# Side-chain recognition between a nanobody and an anti-sigma F factor antagonist

The target was the anti-sigma F factor antagonist from Eubacteriales.

Target sequence: MKIECKKINRTLLVKLYGEIDHHYTEDIRDKIDREFNKQGCNNIILDFEDVGFMDSSGIGMIIGRYKIAQEKGGKACAFGLKDNAKRIFDMSGLNKLIACFQTKEEAINSI

Starting nanobody, numbered sequentially along the chain: EVQLVESGGGLVQTGGSLRLSCTASGSSISDLHIGWYRQVPGTQYELVAGILELDVLVYEDSVKGRFTISRDNAKNTLYLQMNSLKPEDTGMYYCAGILIGSTKVSWGQGTQVTVSS

A model of the two together, with the target as the first chain:
């Protein structure tokens, strides 16, 4: 499990790699929250293009980031969900709350 | 092992109300991403309303303002209050949930809602 963060204006772009499960979600949450606060961002974009698996603990990770962006008056969105991760995301109803795009460019333009 | 049992379906006239209940066992309902689904004929289930982690509520667009999802942790029960019912709301309604940290979806047996004109 690997995570990379990059700032684009007031948006934190977070790229996730590998499998998202309950063993790693606390580390993921801590890293994103440190970078979000350190960089002074309002928005969060989650990049799932290299995520091959996600269990339901990933839903909580996504919701938490949605809420911290909302607290700053910003937005959260995602892109690149596929396979099992897309299924879990959609089944949970997160797709009613957080826009999910196919490409990075679409996600950046939406914010 | 999570088990879900629905009740409260029935026949109601357009404009009427129903309250669905879903009682959980095998886990606390607060440890689930849980919601109500309805079966659209000839297709898969669609989410009607859900309660996600951190008490985040989600609704299908067509039910917003008419349906209210809630839960009572002491009774381990999920509710769906359905007001201003329309014939288009007719269907089999299922309670379904996923234990946090799991991929297994637990489904109830369903309860029929029929809205007559």
């Amino acid at each position: 499990m690997k995570i990379e963060c990059k700032k684009i204006n007031r948006t934190l772009l977070v790229k996730l790699y590998g499998e998202i499960d309950h063993h790693y979600t606390e580390d993921i949450r801590d890293k994103i929250d440190r970078e979000f606060n350190k960089q002074g961002c309002n928005n969060i974009i989650l990049d799932f293009e290299d995520v091959g698996f996600m269990d339901s603990s990933g839903i909580g990770m996504i919701i938490g980031r949605y809420k911290i962006a909302q607290e700053k008056g910003g937005k959260a969105c995602a892109f690149g969900l596929k396979d099992n991760a897309k299924r879990i995301f959609d089944m949970s109803g997160l797709n009613k709350l957080i826009a999910c795009f196919q490409t990075k460019e679409e996600a950046i333009n939406s914010i | 092992e999570v088990q879900l049992v629905e009740s409260g379906g029935g026949l109601v006239q357009t404009g009427g109300s129903l309250r669905l209940s879903c009682t959980a066992s095998g886990s606390s309902i607060s440890d689930l991403h849980i919601g109500w689904y309805r079966q659209v004929p000839g297709t898969q289930y669609e989410l009607v309303a859900g309660i996600l982690e951190l008490d985040v509520l989600v609704y299908e667009d067509s039910v917003k303002g008419r349906f209210t999802i809630s839960r009572d942790n002491a009774k381990n029960t999920l509710y769906l209050q359905m007001n201003s019912l329309k014939p288009e709301d007719t269907g089999m309604y299922y309670c379904a949930g996923i234990l946090i940290g799991s991929t297994k979806v637990s489904w109830g047996q369903g309860t029929q809602v029929t809205v007559s004109s």

Every structure and binding outcome described here was predicted by computation, and none was measured.

## 1. L52D/I98P

In the starting design, which served as the first template, L52 of CDR2 lay against target I63, S92 and L94, while I98 of CDR3 touched target S56. Our model estimated that L52D/I98P greatly diminished binding, and the candidate was set aside.

No reliable pose emerged. Burying a carboxylate among nonpolar side chains is costly, and proline restricts a loop's backbone, so either edit could have been responsible.

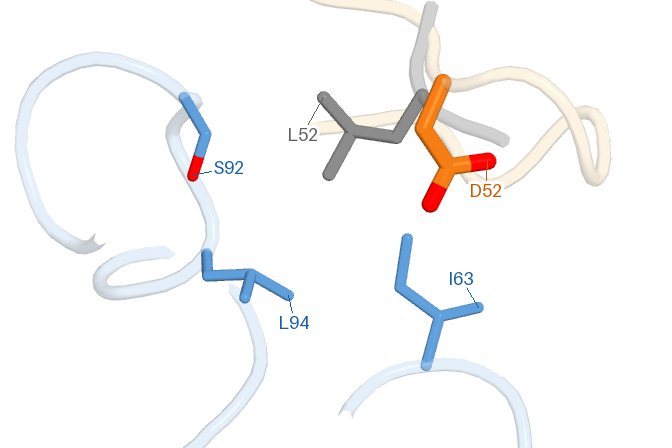
L52D laid onto the earlier design's pose beside target I63, S92 and L94, with the old side chain gray, the new one orange and target residues blue. The close-ups each come from a single predicted structure, whose polar contacts are dashed; the discussion ignores those that don't recur across predictions.

## 2. E53I/L54G

In CDR2, E53 formed a salt bridge with target R29 and rested on target G60, while L54 grazed target I63 and K67. With E53I/L54G, predicted affinity slipped, and the template stood.

I53 only brushed target I63, and G54 made no lasting contact. The loop had given up a polar group and a leucine side chain with little in return, which probably explained the decline.

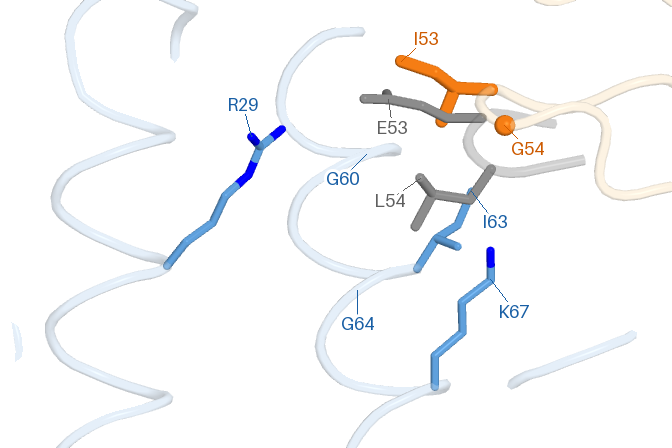
E53I/L54G with target R29, G60, I63 and K67.

## 3. E53L/V58A

This candidate replaced E53, the partner of target R29, along with V58 of CDR2, which leaned on target K96 and L97. Following E53L/V58A, the nanobody was expected to bind far less tightly, and neither edit was kept.

The complex could not be modelled with confidence. Leucine cannot form a salt bridge, and alanine may have been too short to reach the target's leucine and the hydrocarbon stem of its lysine.

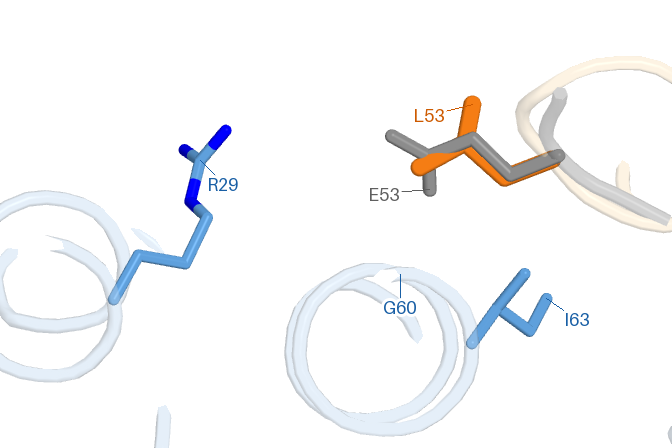
E53L with target R29, G60 and I63.

## 4. E53L

Here E53, with its contacts to target R29 and G60, was replaced alone. The prediction flagged E53L as probably looser than the template, which was retained.

L53 still lay on target G60 but had no interaction with R29, suggesting that the position benefited from a polar end group. The decline was smaller than in candidate 3, so V58A had evidently added harm of its own there.

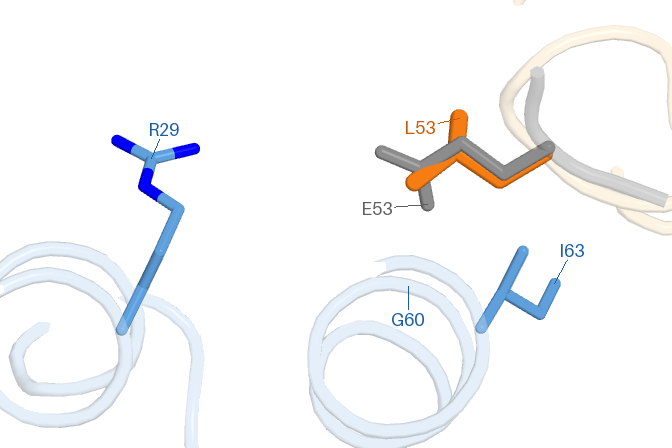
E53L with target R29, G60 and I63.

## 5. L52F/G101A

L52 sat against target I63, S92 and L94, and G101 of CDR3 hydrogen-bonded through its backbone to target S56. Our model estimated that L52F/G101A sharply diminished binding, so the template was unchanged.

The candidate had no dependable pose. A rigid phenyl ring may have crowded a site that fitted leucine, although the methyl group added at 101 could also have contributed.

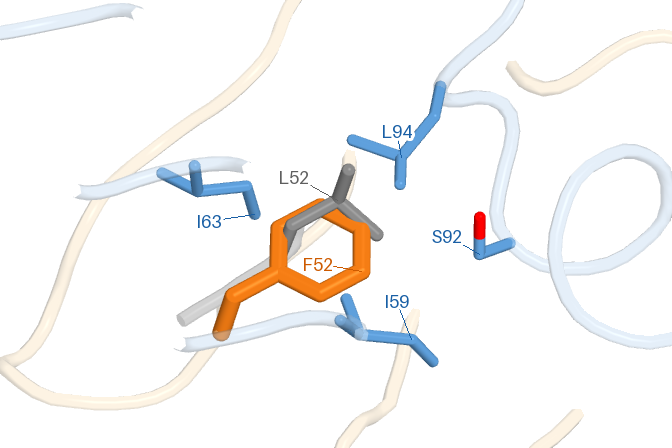
L52F with target I59, I63, S92 and L94.

## 6. G101N

G101, which bonded to target S56 through its backbone, was now edited alone. With G101N, predicted affinity was essentially preserved, and the edit was not adopted.

N101 kept the backbone bond and reached target H22, while the binder's I98 gained contact with target M91. These additions brought no clear benefit, but they showed that glycine was not indispensable here.

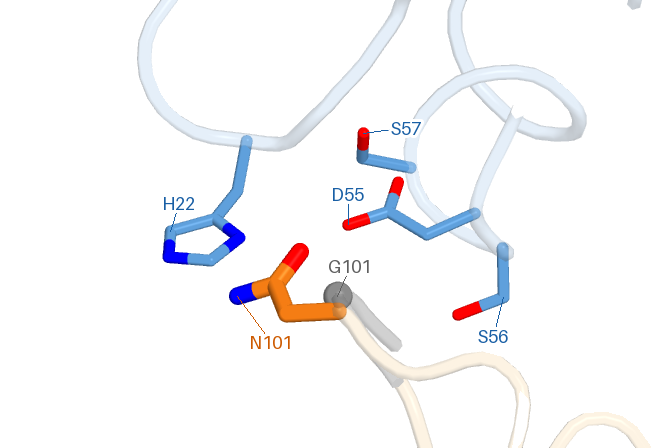
G101N with target H22, D55, S56 and S57.

## 7. H33N/S102H

H33 of CDR1 touched target I59 and hydrogen-bonded to the backbone of target S56. S102 of CDR3 used its own backbone to bond with S56. Following H33N/S102H, the nanobody was expected to bind more tightly, and this candidate became the template.

N33 stayed on target I59 without the bond to S56, and H102 preserved the backbone bonding. Elsewhere, binder E60 formed a salt bridge with target K96, and binder I100 met target S57. The gain may have come from a subtle reseating of the interface, and neither edit could be credited alone.

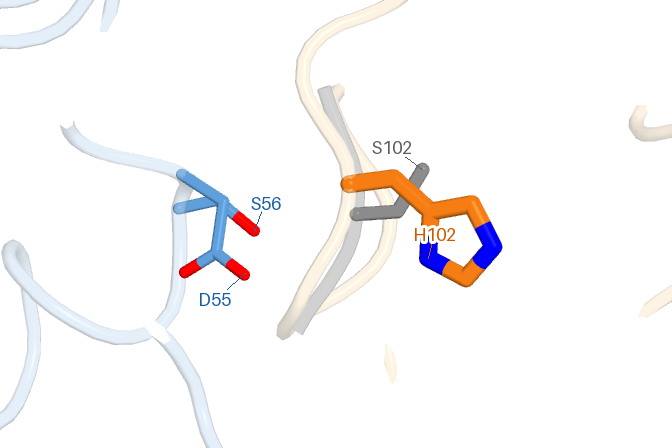
S102H with target D55 and S56.

## 8. Y59W

Y59 of CDR2 made only glancing contact with target K96. The prediction flagged Y59W as probably indistinguishable from the template, and it was not carried forward.

W59 was just as marginal, and the contact between binder I100 and target S57 disappeared. A larger ring apparently offered little at a position with so little target surface in reach.

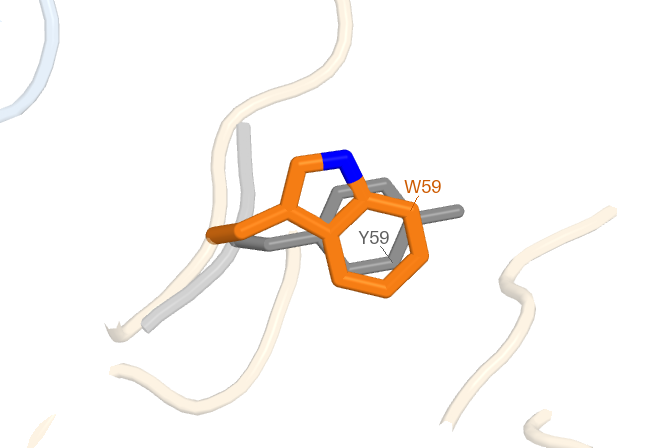
Y59W, with no target residue near enough to be drawn.

## 9. E53Q

In the current template, E53 rested on target G60 and hydrogen-bonded to its backbone, with the earlier salt bridge no longer evident. Our model estimated that E53Q boosted binding, and it entered the template.

Q53 kept the G60 contacts and added a hydrogen bond to the backbone of target S56. Glutamine has the reach of glutamate but can also donate hydrogen bonds, which likely suited the backbone carbonyls of this helix.

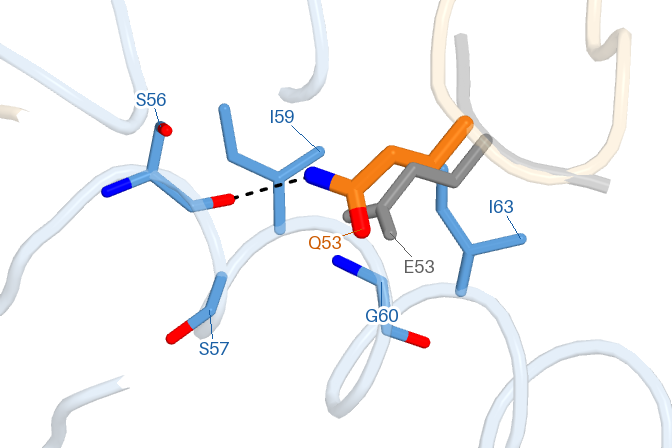
E53Q with target S56, I59, G60 and I63.

## 10. N33G/V58S

N33 lay against target I59, and V58 against target K96. With N33G/V58S, predicted affinity fell steeply, and both edits were discarded.

G33 had no persistent contact, while S58 traded its packing for a hydrogen bond to the backbone of target G93. That bond probably could not repay the surface lost by shortening both side chains.

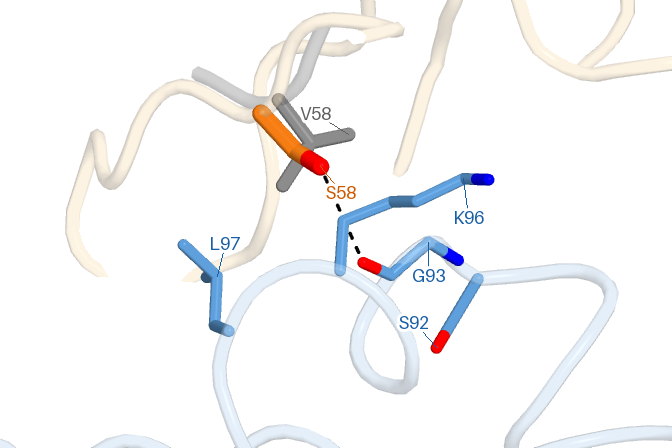
V58S with target S92, G93, K96 and L97.

## 11. V58T/G101L

This candidate altered V58, beside target K96, and G101, the backbone partner of target S56. Following V58T/G101L, the nanobody was expected to bind much less tightly, leaving the template in place.

No trustworthy pose was found. Threonine matches valine in shape but puts a hydroxyl in place of a methyl, while leucine introduced nonpolar bulk near the target's polar D55, S56 and S57. Either mismatch was plausible.

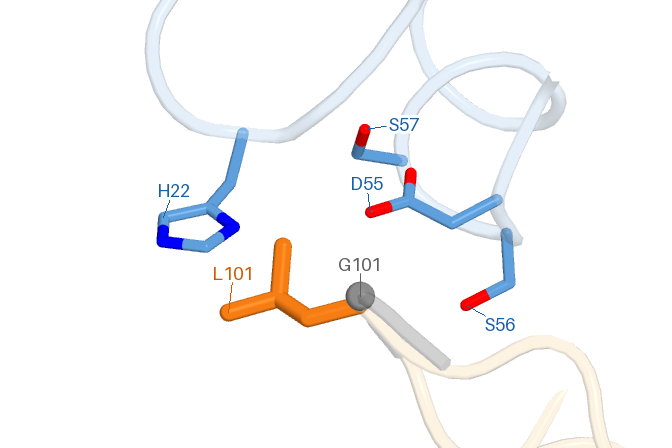
G101L with target H22, D55, S56 and S57.

## 12. V56T/G101D

V56 of CDR2 made a hydrophobic contact with target I63, and G101 bonded to target S56. The prediction flagged V56T/G101D as probably far looser than the template, and it was dropped.

T56 stayed on target I63 and hydrogen-bonded to target K67. D101 kept its backbone bond and touched target H22, but brought a negative charge close to target D55. Binder Q53 also lost its bond to target S56, and binder V58 left target K96. Because the similarly shaped asparagine had been tolerated at 101, repulsion was a likely cause, though V56T could not be cleared.

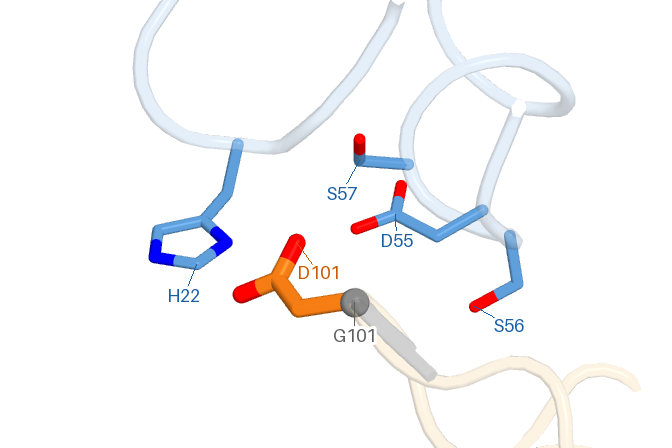
G101D with target H22, D55, S56 and S57.

## 13. G101K/H102F

G101 and H102 both held target S56 through their backbones. Our model estimated that G101K/H102F diminished binding, and the template was kept.

K101 touched target H22 but no longer bonded to S56, and F102 retained only its backbone-to-backbone link. Binder Q53 lost its bond to S56 too, while binder T103 gained contact with target I88. The thinner hydrogen bonding around target S56 probably outweighed the new packing.

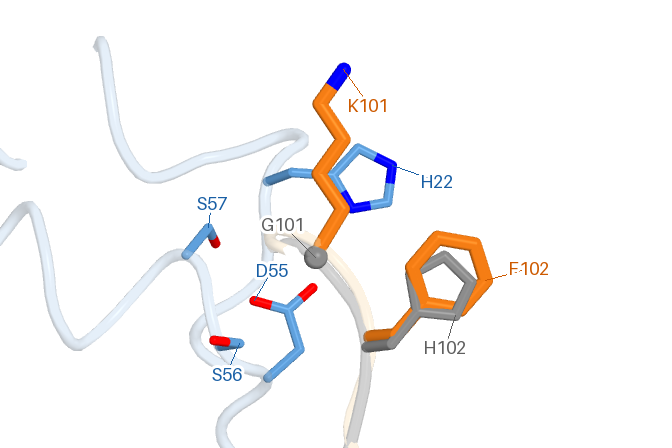
G101K/H102F with target H22, D55, S56 and S57.

## 14. G101L/T103R

Within CDR3, G101 bonded to target S56, and T103 nestled against target F53 and D55. With G101L/T103R, predicted affinity dropped sharply, and neither edit was retained.

The pose was too uncertain to interpret. Arginine might in principle pair with target D55, but may have been too long for the space threonine filled. G101L had also appeared in candidate 11, making it a suspect without isolating its effect.

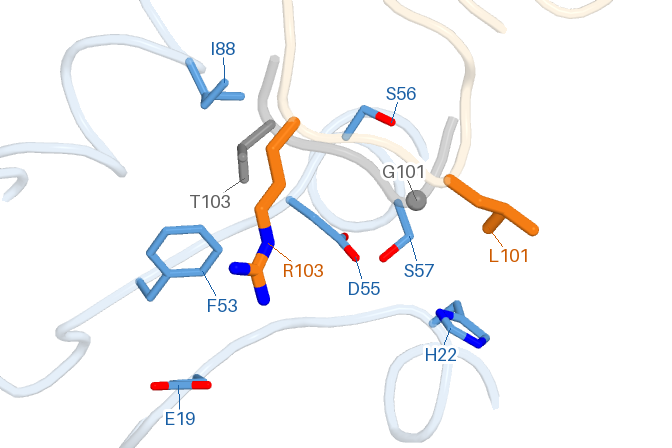
G101L/T103R with target H22, F53, D55 and S56.

## 15. T103V

T103, in contact with the target's loop residues F53 and D55, was edited by itself. Following T103V, the nanobody was expected to bind about as tightly as the template, so threonine remained.

V103 touched the same residues. The small, branched shape apparently mattered more than the hydroxyl.

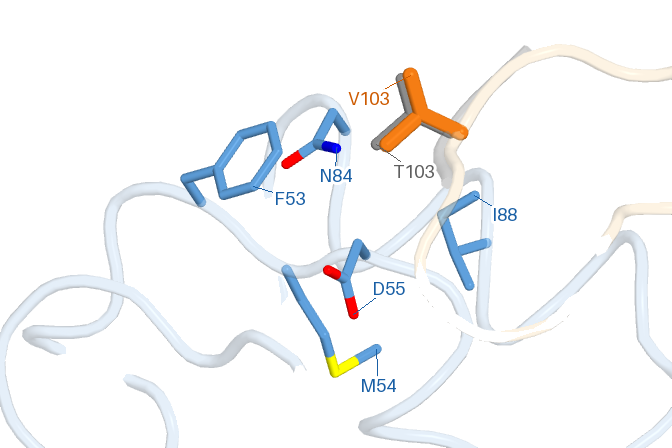
T103V with target F53, M54, D55 and I88.

## 16. V58I/V105F

V58 touched target K96, and V105 of CDR3 touched target M91. The prediction flagged V58I/V105F as probably tighter than the template, and both edits were carried forward.

I58 reached target L97 as well as K96, and F105 lay against target M91, a favorable kind of partner for an aromatic ring. Fuller hydrophobic packing likely explained the gain, although the share of each edit was unknown. It came despite the loss of the bond from binder Q53 to target S56.

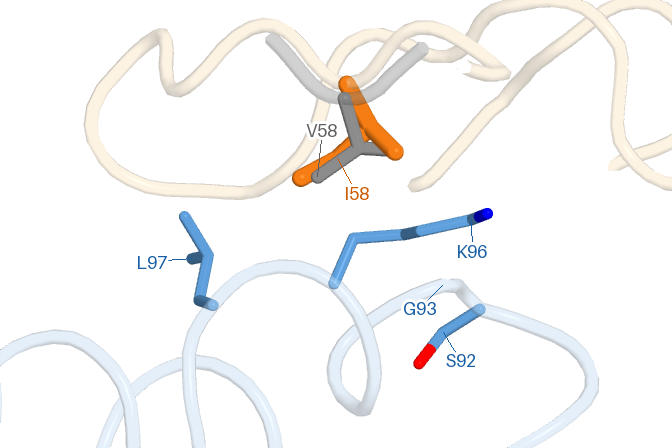
V58I with target S92, G93, K96 and L97.

## 17. Q53E

Q53 now rested on target G60 and hydrogen-bonded to its backbone. Our model estimated that Q53E did not appreciably change binding, and glutamine was kept.

E53 made the same contacts. Glutamine's earlier advantage may have depended on the bond to target S56, which this template already lacked.

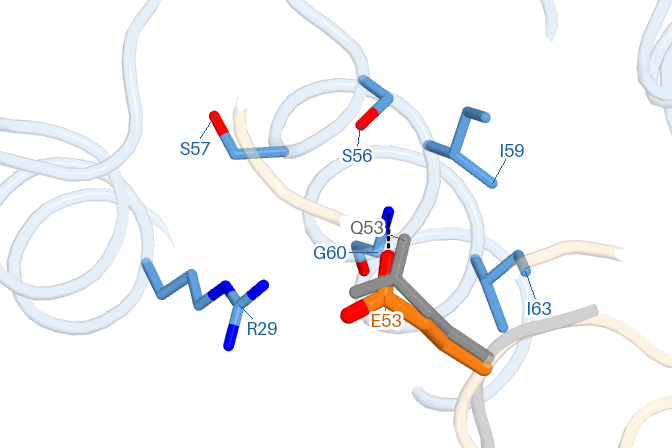
Q53E with target R29, S56, G60 and I63.

## What the target favored

The best design was candidate 16, carrying H33N/E53Q/V58I/S102H/V105F. Its interface was modelled with confidence, and it was predicted to bind far better than the starting nanobody.

Final sequence: EVQLVESGGGLVQTGGSLRLSCTASGSSISDLNIGWYRQVPGTQYELVAGILQLDVLIYEDSVKGRFTISRDNAKNTLYLQMNSLKPEDTGMYYCAGILIGHTKFSWGQGTQVTVSS

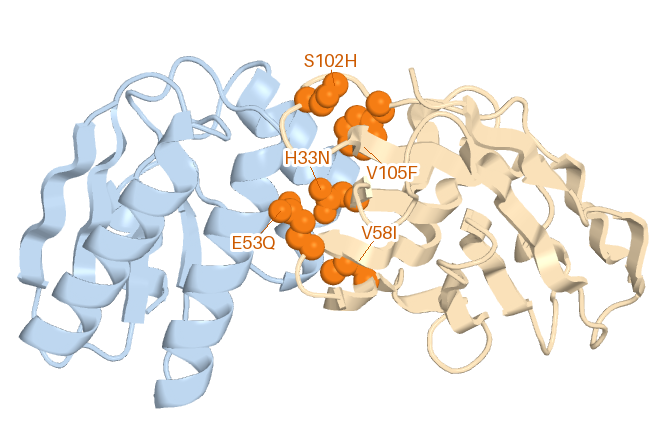
The whole final complex, with the target pale blue, the binder pale orange and side chains that differ from the start as orange spheres.

The predictions favored a polar anchor flanked by nonpolar packing. The anchor was target S56, held by the backbones of binder L99, G101 and H102. Glycine or asparagine suited binder position 101, and a small branched residue suited 103. Position 53 favored a long polar side chain that could bond to the backbone of target G60, with glutamine matching or beating glutamate.

For packing, the favored design placed aliphatic side chains at binder positions 52, 54, 56 and 58, across target I63, L94, K96 and L97. Binder N33 covered target I59, and the aromatic Y37, F105 and W107 gathered around target M91, with Y37 also bonding to its backbone.

The predictions disfavored leucine at binder position 53. On the weaker evidence of paired edits, they also argued against small or polar residues at 58, charge or a ring at 52, removal of the side chain at 33, and leucine or charged residues at 101, particularly an acid near target D55.